Biochemist: The target is a LysM peptidoglycan-binding domain-containing protein from Lacinutrix, with this sequence: MVRAKYQGVLDLGEKLNIANGDISEANGVLTVKGTAATPYDKNLLWDAIKSAGGESPSDIVADIAVADSSVFARHTVKSGETLGAIAKQYYGSAGKYNAIFSANTDILKNPDVIHPDQELIIPNL

The starting minibinder is: QRELSEDEDEFFDRMEDRLTAFKRYIERLADRAGDNPELQRRVEIAEAIFRAFSAIRNFLIRLFQQ

A model of the two together, with the target as the first chain:
């Protein structure tokens, strides 16, 4: 069944606390609607869709809105992370660490010093 | 200020992996140190070394973006 094929997408949506979710299945097509918190979360859902169904799947229709597009993501610092590692995660480039630093100068004094549990804004580029 | 190329991004990503590994080592050392003053001094030295390497990484990124 198409729902089983895309169960990983539905599980990710639940993990991400997708708001206003609606899931229906008709004629072998899964329809998924909802609101992701940030653009990064929307991208994660689409990555999961493509992982299960390929680049242009015909058996799923997804309409994923974004609640807060004023930022790209929000990130809680984990043990061992540097701003460069976080920039690599969100932007694909450790070299973009300064964009994160500049967006968080209310709590960060030095781009080389971050601590677990700090809450960071990951800005749109 | 120019964007880094894909090869340059990969180079700095590899440097970042080393910095992350070093930071994790420092965190483990700090956990073992507790309130032992000699071990805490070693943690402080390691943290200073980490900051120096991170500053070099930052300088190189800025240089490559010229």
């Amino acid at each position: 069944m198409v729902r089983a094929k895309y169960q990983g997408v539905l599980d990710l949506g639940e993990k991400l606390n997708i708001a206003n979710g609606d899931i229906s299945e008709a004629n072998g097509v899964l329809t998924v609607k909802g609101t992701a918190a940030t653009p990064y979360d929307k991208n994660l859902l689409w990555d999961a869709i493509k992982s299960a169904g390929g680049e242009s799947p015909s058996d799923i229709v997804a309409d994923i809105a974004v609640a807060d597009s004023s930022v790209f993501a929000r990130h809680t610092v984990k043990s061992g992370e540097t701003l460069g590692a976080i920039a690599k995660q969100y932007y694909g480039s450790a070299g973009k660490y300064n964009a994160i630093f500049s967006a968080n100068t209310d709590i960060l004094k030095n781009p080389d010093v971050i601590h677990p549990d700090q809450e960071l804004i990951i800005p749109n580029l | 200020q120019r964007e880094l190329s894909e090869d340059e991004d990969e180079f700095f990503d590899r440097m970042e992996d080393r910095l992350t590994a070093f930071k994790r080592y420092i965190e483990r050392l700090a956990d073992r140190a507790g309130d032992n003053p000699e071990l805490q001094r070693r943690v402080e030295i390691a943290e200073a070394i980490f900051r120096a390497f991170s500053a070099i990484r930052n300088f190189l990124i800025r240089l490559f973006q010229q």

Structural biologist: The structures and the effects at the interface are all computed, not measured.

Biochemist: What does F50W do to the binder?

Structural biologist: It comes out behind the starting design, our reference, in the prediction. F50, in helix 2, rests against the target's T82. With tryptophan the binder cannot be placed reliably, perhaps because the larger ring lacks room.

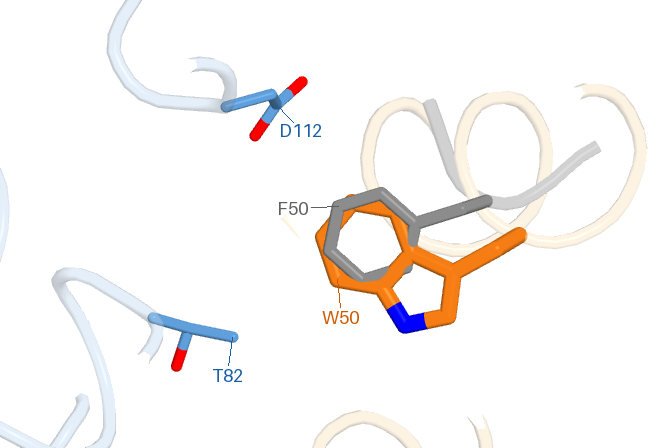
Binder mutation F50W near T82 and D112, with the old side chain gray, the new one orange and target residues blue. In every panel, a dashed line is a polar contact in that particular model; a bond that most other predictions lack is treated as absent in the text.

Biochemist: And E16H, in helix 1?

Structural biologist: That falls far behind. E16 hydrogen-bonds to the target's T82 and the backbone of A85, and packs against G84 and A85. Histidine leaves the binding mode uncertain; its neutral ring probably cannot replace a carboxylate accepting those bonds.

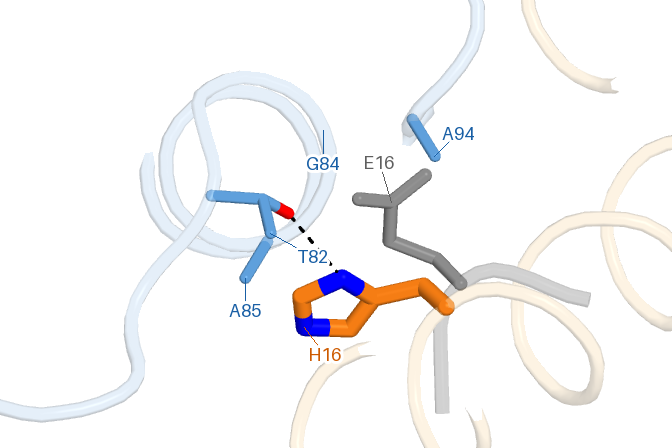
E16H with target T82, G84, A85 and A94.

Biochemist: How does S54V fare?

Structural biologist: The prediction puts it behind. In helix 2, S54 hydrogen-bonds to the target's D112 and packs against it. Valine keeps only the packing, and its branched shape may fit poorly. Elsewhere, binder E3 loses its salt bridge to target K96, and binder D9 its packing on target S93.

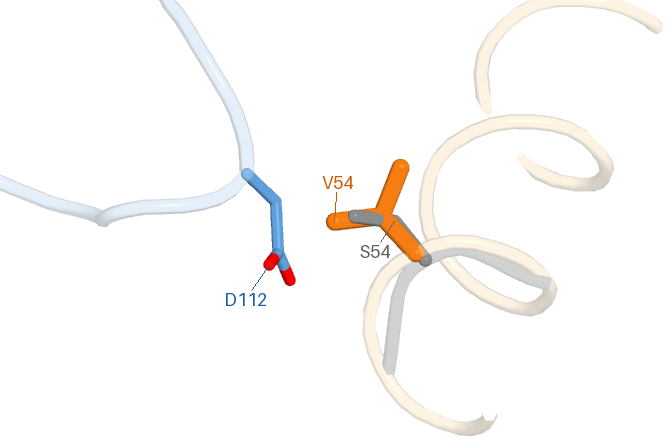
S54V beside target D112.

Biochemist: What about F50M?

Structural biologist: It trails the reference. Methionine only grazes the target's T82, while D9's packing and S54's hydrogen bond disappear from the binder. Taken with tryptophan, this suggests that phenylalanine's particular shape matters beyond its being hydrophobic.

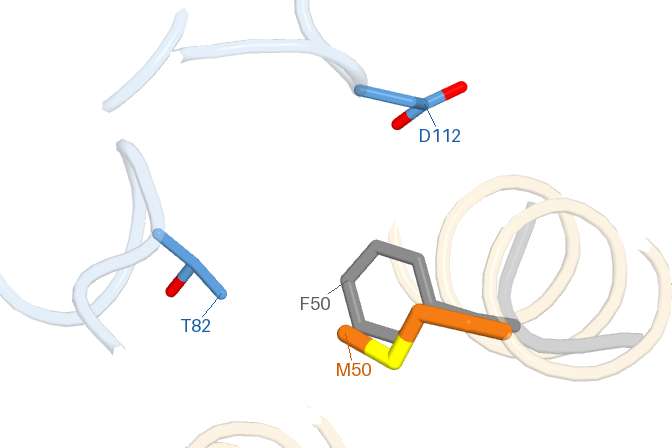
F50M with target T82 and D112.

Biochemist: Where does K23F land?

Structural biologist: Behind the reference. From helix 1, K23 lies against the target's G80 and hydrogen-bonds to the backbones of E81 and I114. Phenylalanine has no amino group to offer those carbonyls, which may explain why no dependable complex emerges.

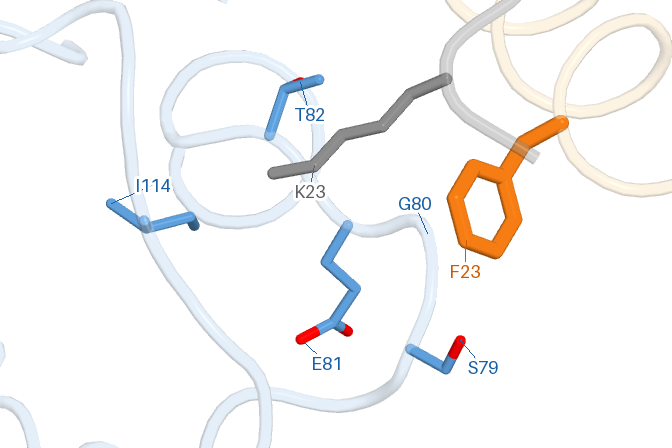
K23F with target S79, G80, E81, T82 and I114.

Biochemist: What happens with R57Q?

Structural biologist: This design comes out behind. R57, in helix 2, forms a salt bridge with the target's D112, whereas the shorter, neutral glutamine holds no lasting contact. Binder R62 gains a hydrogen bond to target Y97, but E3's salt bridge and D9's packing are lost.

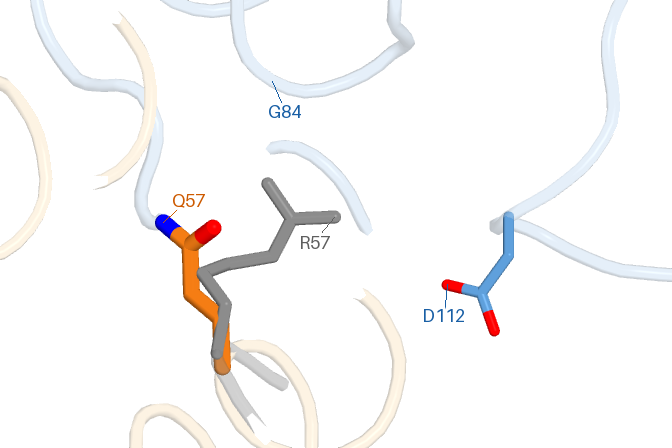
R57Q with target G84 and D112.

Biochemist: And E16Q?

Structural biologist: It finishes behind, with the binder's placement in doubt. Glutamine has nearly glutamate's shape, so charge seems important. The target's G84 and A85 sit near the start of a helix, where exposed backbone NH groups typically welcome a carboxylate.

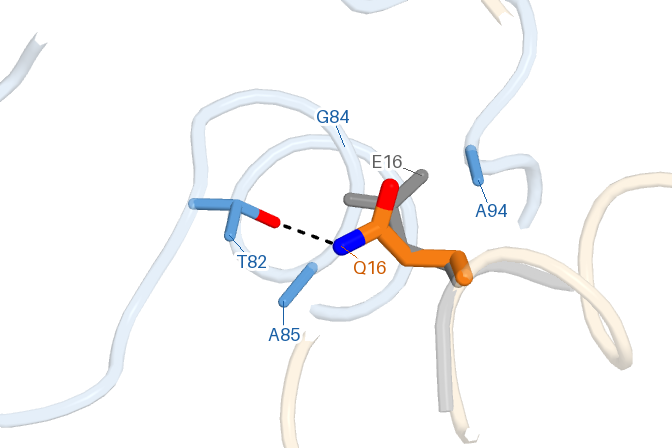
E16Q with target T82, G84, A85 and A94.

Biochemist: How about Q65D, near the end of helix 2?

Structural biologist: The prediction places it behind. Q65 just brushes the target's G95, and aspartate makes no stable contact. Binder E16 gains a hydrogen bond to the target's G84 backbone, while D9 loses its packing. These small shifts don't clearly explain the result.

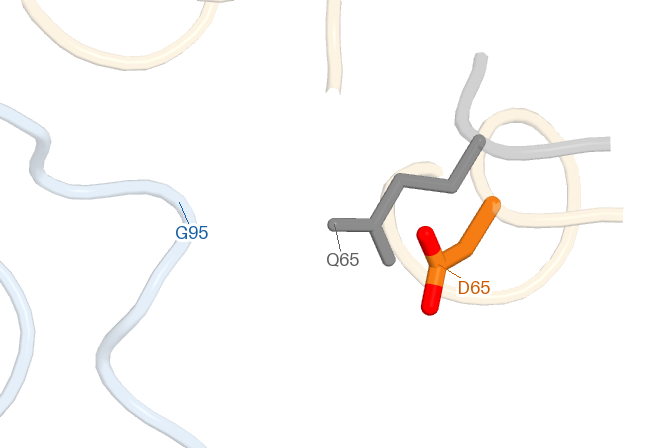
Q65D near target G95.

Biochemist: What does K23M give?

Structural biologist: A design far behind the reference, with no trustworthy placement. Methionine resembles lysine's flexible stem but lacks its charged tip. Like phenylalanine, it cannot donate hydrogen bonds to the target's E81 and I114 backbones, so those bonds appear central.

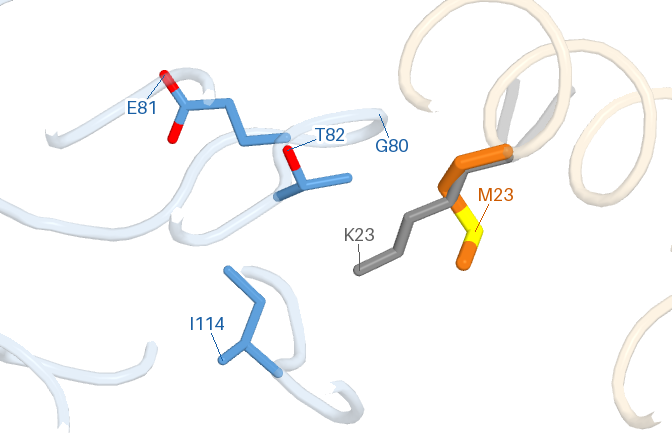
K23M with target G80, E81, T82 and I114.

Biochemist: And E27K?

Structural biologist: It comes out behind. E27, in helix 1, packs against the target's S79 and hydrogen-bonds to it and to the G80 backbone. Lysine retains only the packing, suggesting this loop wants an acceptor. The binder's E3 salt bridge and D9 packing go too.

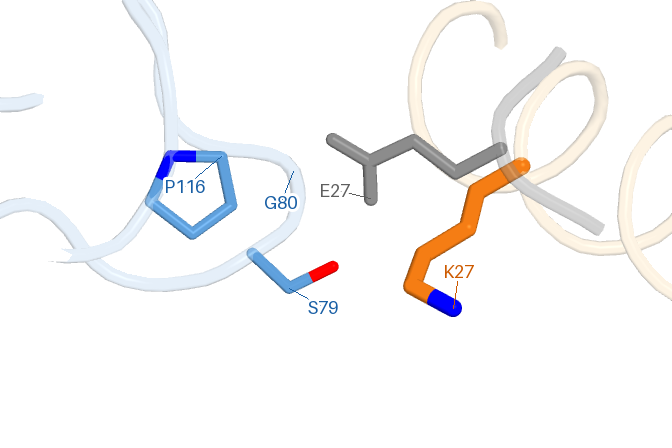
E27K with target S79, G80 and P116.

Biochemist: How does R51L compare?

Structural biologist: It comes out ahead in the prediction and becomes the reference. In helix 2, R51 only skims the target's D112 and V113, while leucine packs against D112. The arginine forms no salt bridge there, so a compact nonpolar side chain may simply fit better.

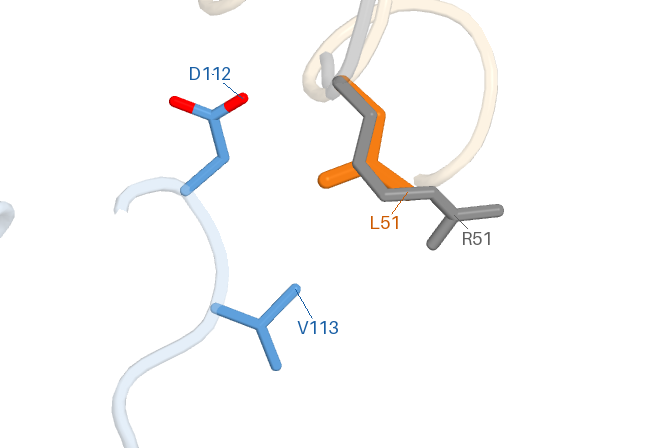
R51L with target D112 and V113.

Biochemist: What about D13Y?

Structural biologist: That drops behind the R51L reference. There D13, in helix 1, packs against the target's K88 and hydrogen-bonds to the A94 backbone. Tyrosine keeps the packing but loses the bond, plausibly because its polar group sits too far out.

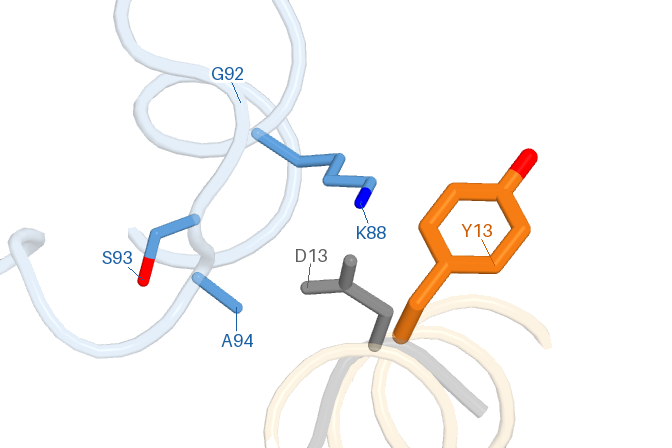
D13Y with target K88, G92, S93 and A94.

Biochemist: And S54A?

Structural biologist: It moves ahead, so the reference now carries R51L/S54A. Alanine gives up serine's hydrogen bond to the target's D112 and keeps the packing. Valine does likewise yet falls behind, so I infer that small size matters more than the bond. Alanine also suits helices better than either.

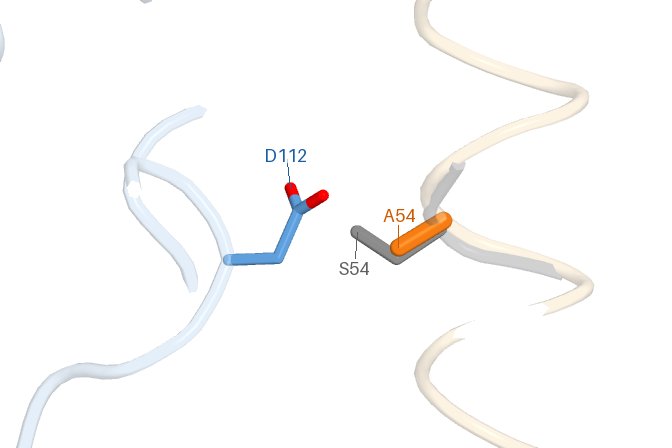
S54A beside target D112.

Biochemist: What does R24Q do?

Structural biologist: It comes out about level, and the reference stays. There R24, in helix 1, has only glancing contact with the target's S79 and G80. Glutamine packs against G80, apparently to little effect.

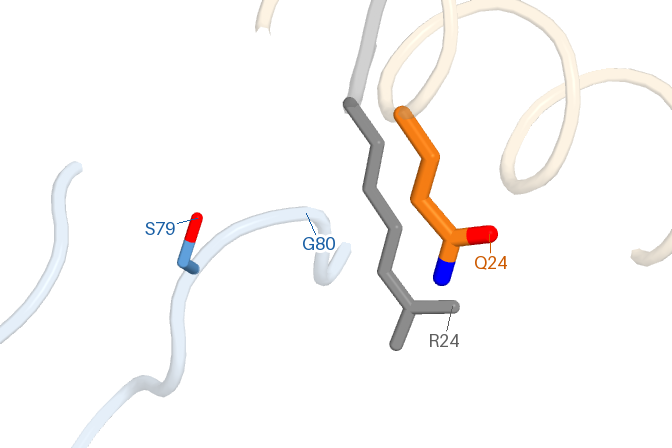
R24Q with target S79 and G80.

Biochemist: How does R57H fare?

Structural biologist: The prediction leaves it far behind, without a reliable arrangement of the two proteins. Histidine is shorter than arginine and mostly neutral, so it probably cannot sustain the salt bridge to the target's D112.

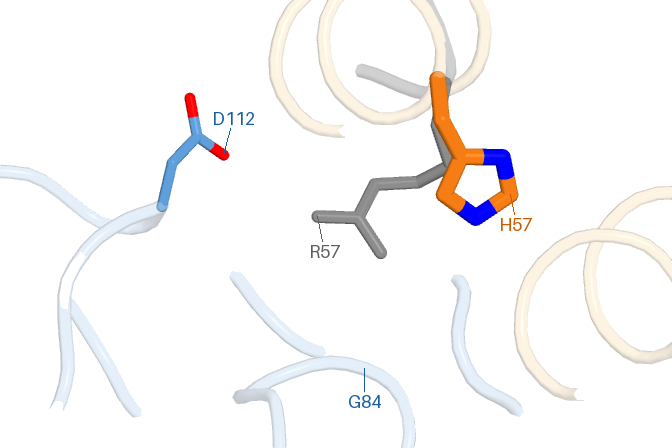
R57H with target G84 and D112.

Biochemist: And R57Y?

Structural biologist: Far behind as well, and again the placement is uncertain. Tyrosine has reach but no positive charge for the target's D112. Every substitute here gives up that charge, and the rigid rings may also fit less easily than glutamine.

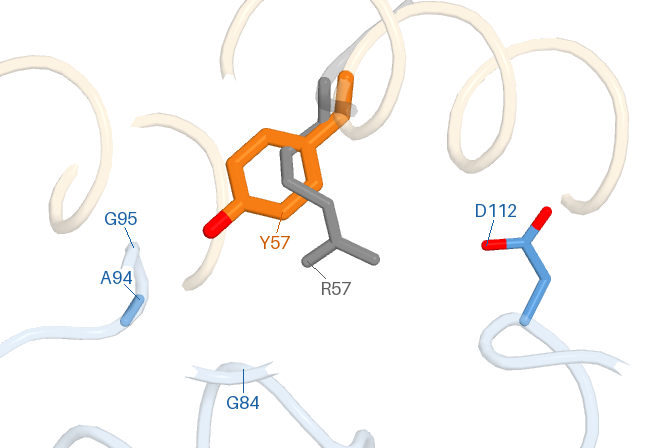
R57Y with target G84, A94, G95 and D112.

Biochemist: Where does T20I end up?

Structural biologist: Behind the reference. T20, in helix 1, lightly touches the target's G80, T82 and A85, while isoleucine packs against A85. That added packing doesn't account for the outcome.

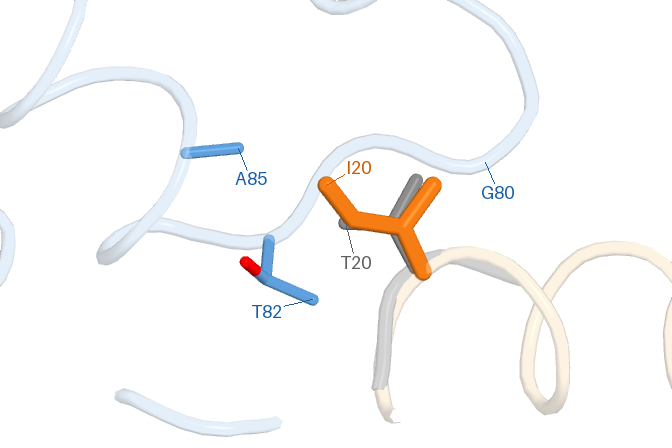
T20I with target G80, T82 and A85.

Biochemist: What about D13N?

Structural biologist: It comes out ahead and joins the reference. In the R51L/S54A design, D13 only packs against the target's K88. Asparagine keeps that and hydrogen-bonds to the backbones of G92 and A94. Its amide can donate as well as accept, and unlike tyrosine it is short, which likely suits this loop.

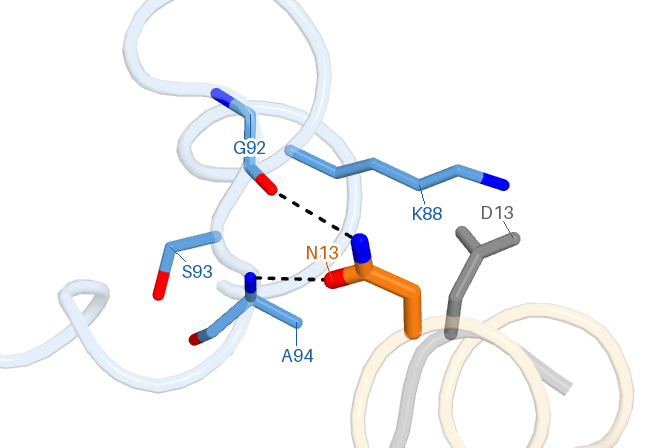
D13N with target K88, G92, S93 and A94.

Biochemist: And E16G?

Structural biologist: That lands far behind. In the reference, E16 hydrogen-bonds to the target's T82 and G84 backbone and packs against G84, A85 and A94. Glycine removes the side chain and may loosen the helix. As with histidine and glutamine, no convincing complex is predicted.

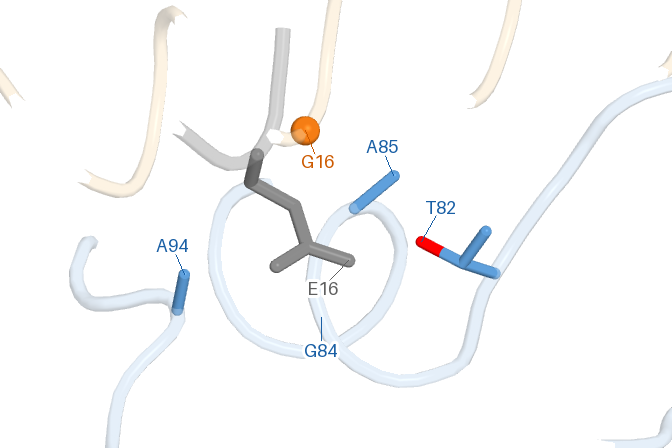
E16G with target T82, G84, A85 and A94.

Biochemist: Which design is best overall?

Structural biologist: D13N/R51L/S54A, which comes out far ahead of the start, with a confidently predicted interface. Its sequence is: QRELSEDEDEFFNRMEDRLTAFKRYIERLADRAGDNPELQRRVEIAEAIFLAFAAIRNFLIRLFQQ

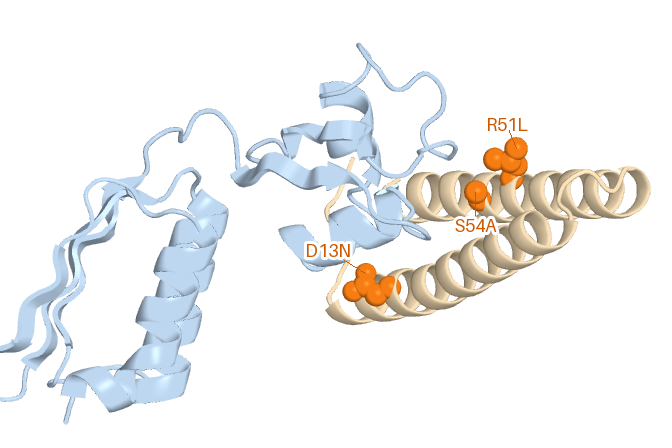
The final complex, with the target pale blue, the binder pale orange and side chains that differ from the start as orange spheres.

Biochemist: So what does this target want from a binder?

Structural biologist: The predictions favor charged side chains with well-matched partners. On the binder, that means glutamate at 16 for the target's T82 and G84, lysine at 23 for the E81 and I114 backbones, glutamate at 27 for S79 and G80, and arginine at 57 for D112.

Around those, they favor close fits: phenylalanine at 50 against target T82, leucine at 51 and alanine at 54 against D112, and asparagine at 13 for the G92 and A94 backbones. Binder D9, D17, N58 and I61 also make contacts, respectively with target S93, K88, Y97 and D112, and G95 and Y97, though no mutation probes them.

The changes to avoid are removing or reversing the charges at 16, 23, 27 and 57, replacing F50, and adding bulk at 13, 20 or 54. Extra packing alone does not reliably put a design ahead in the prediction.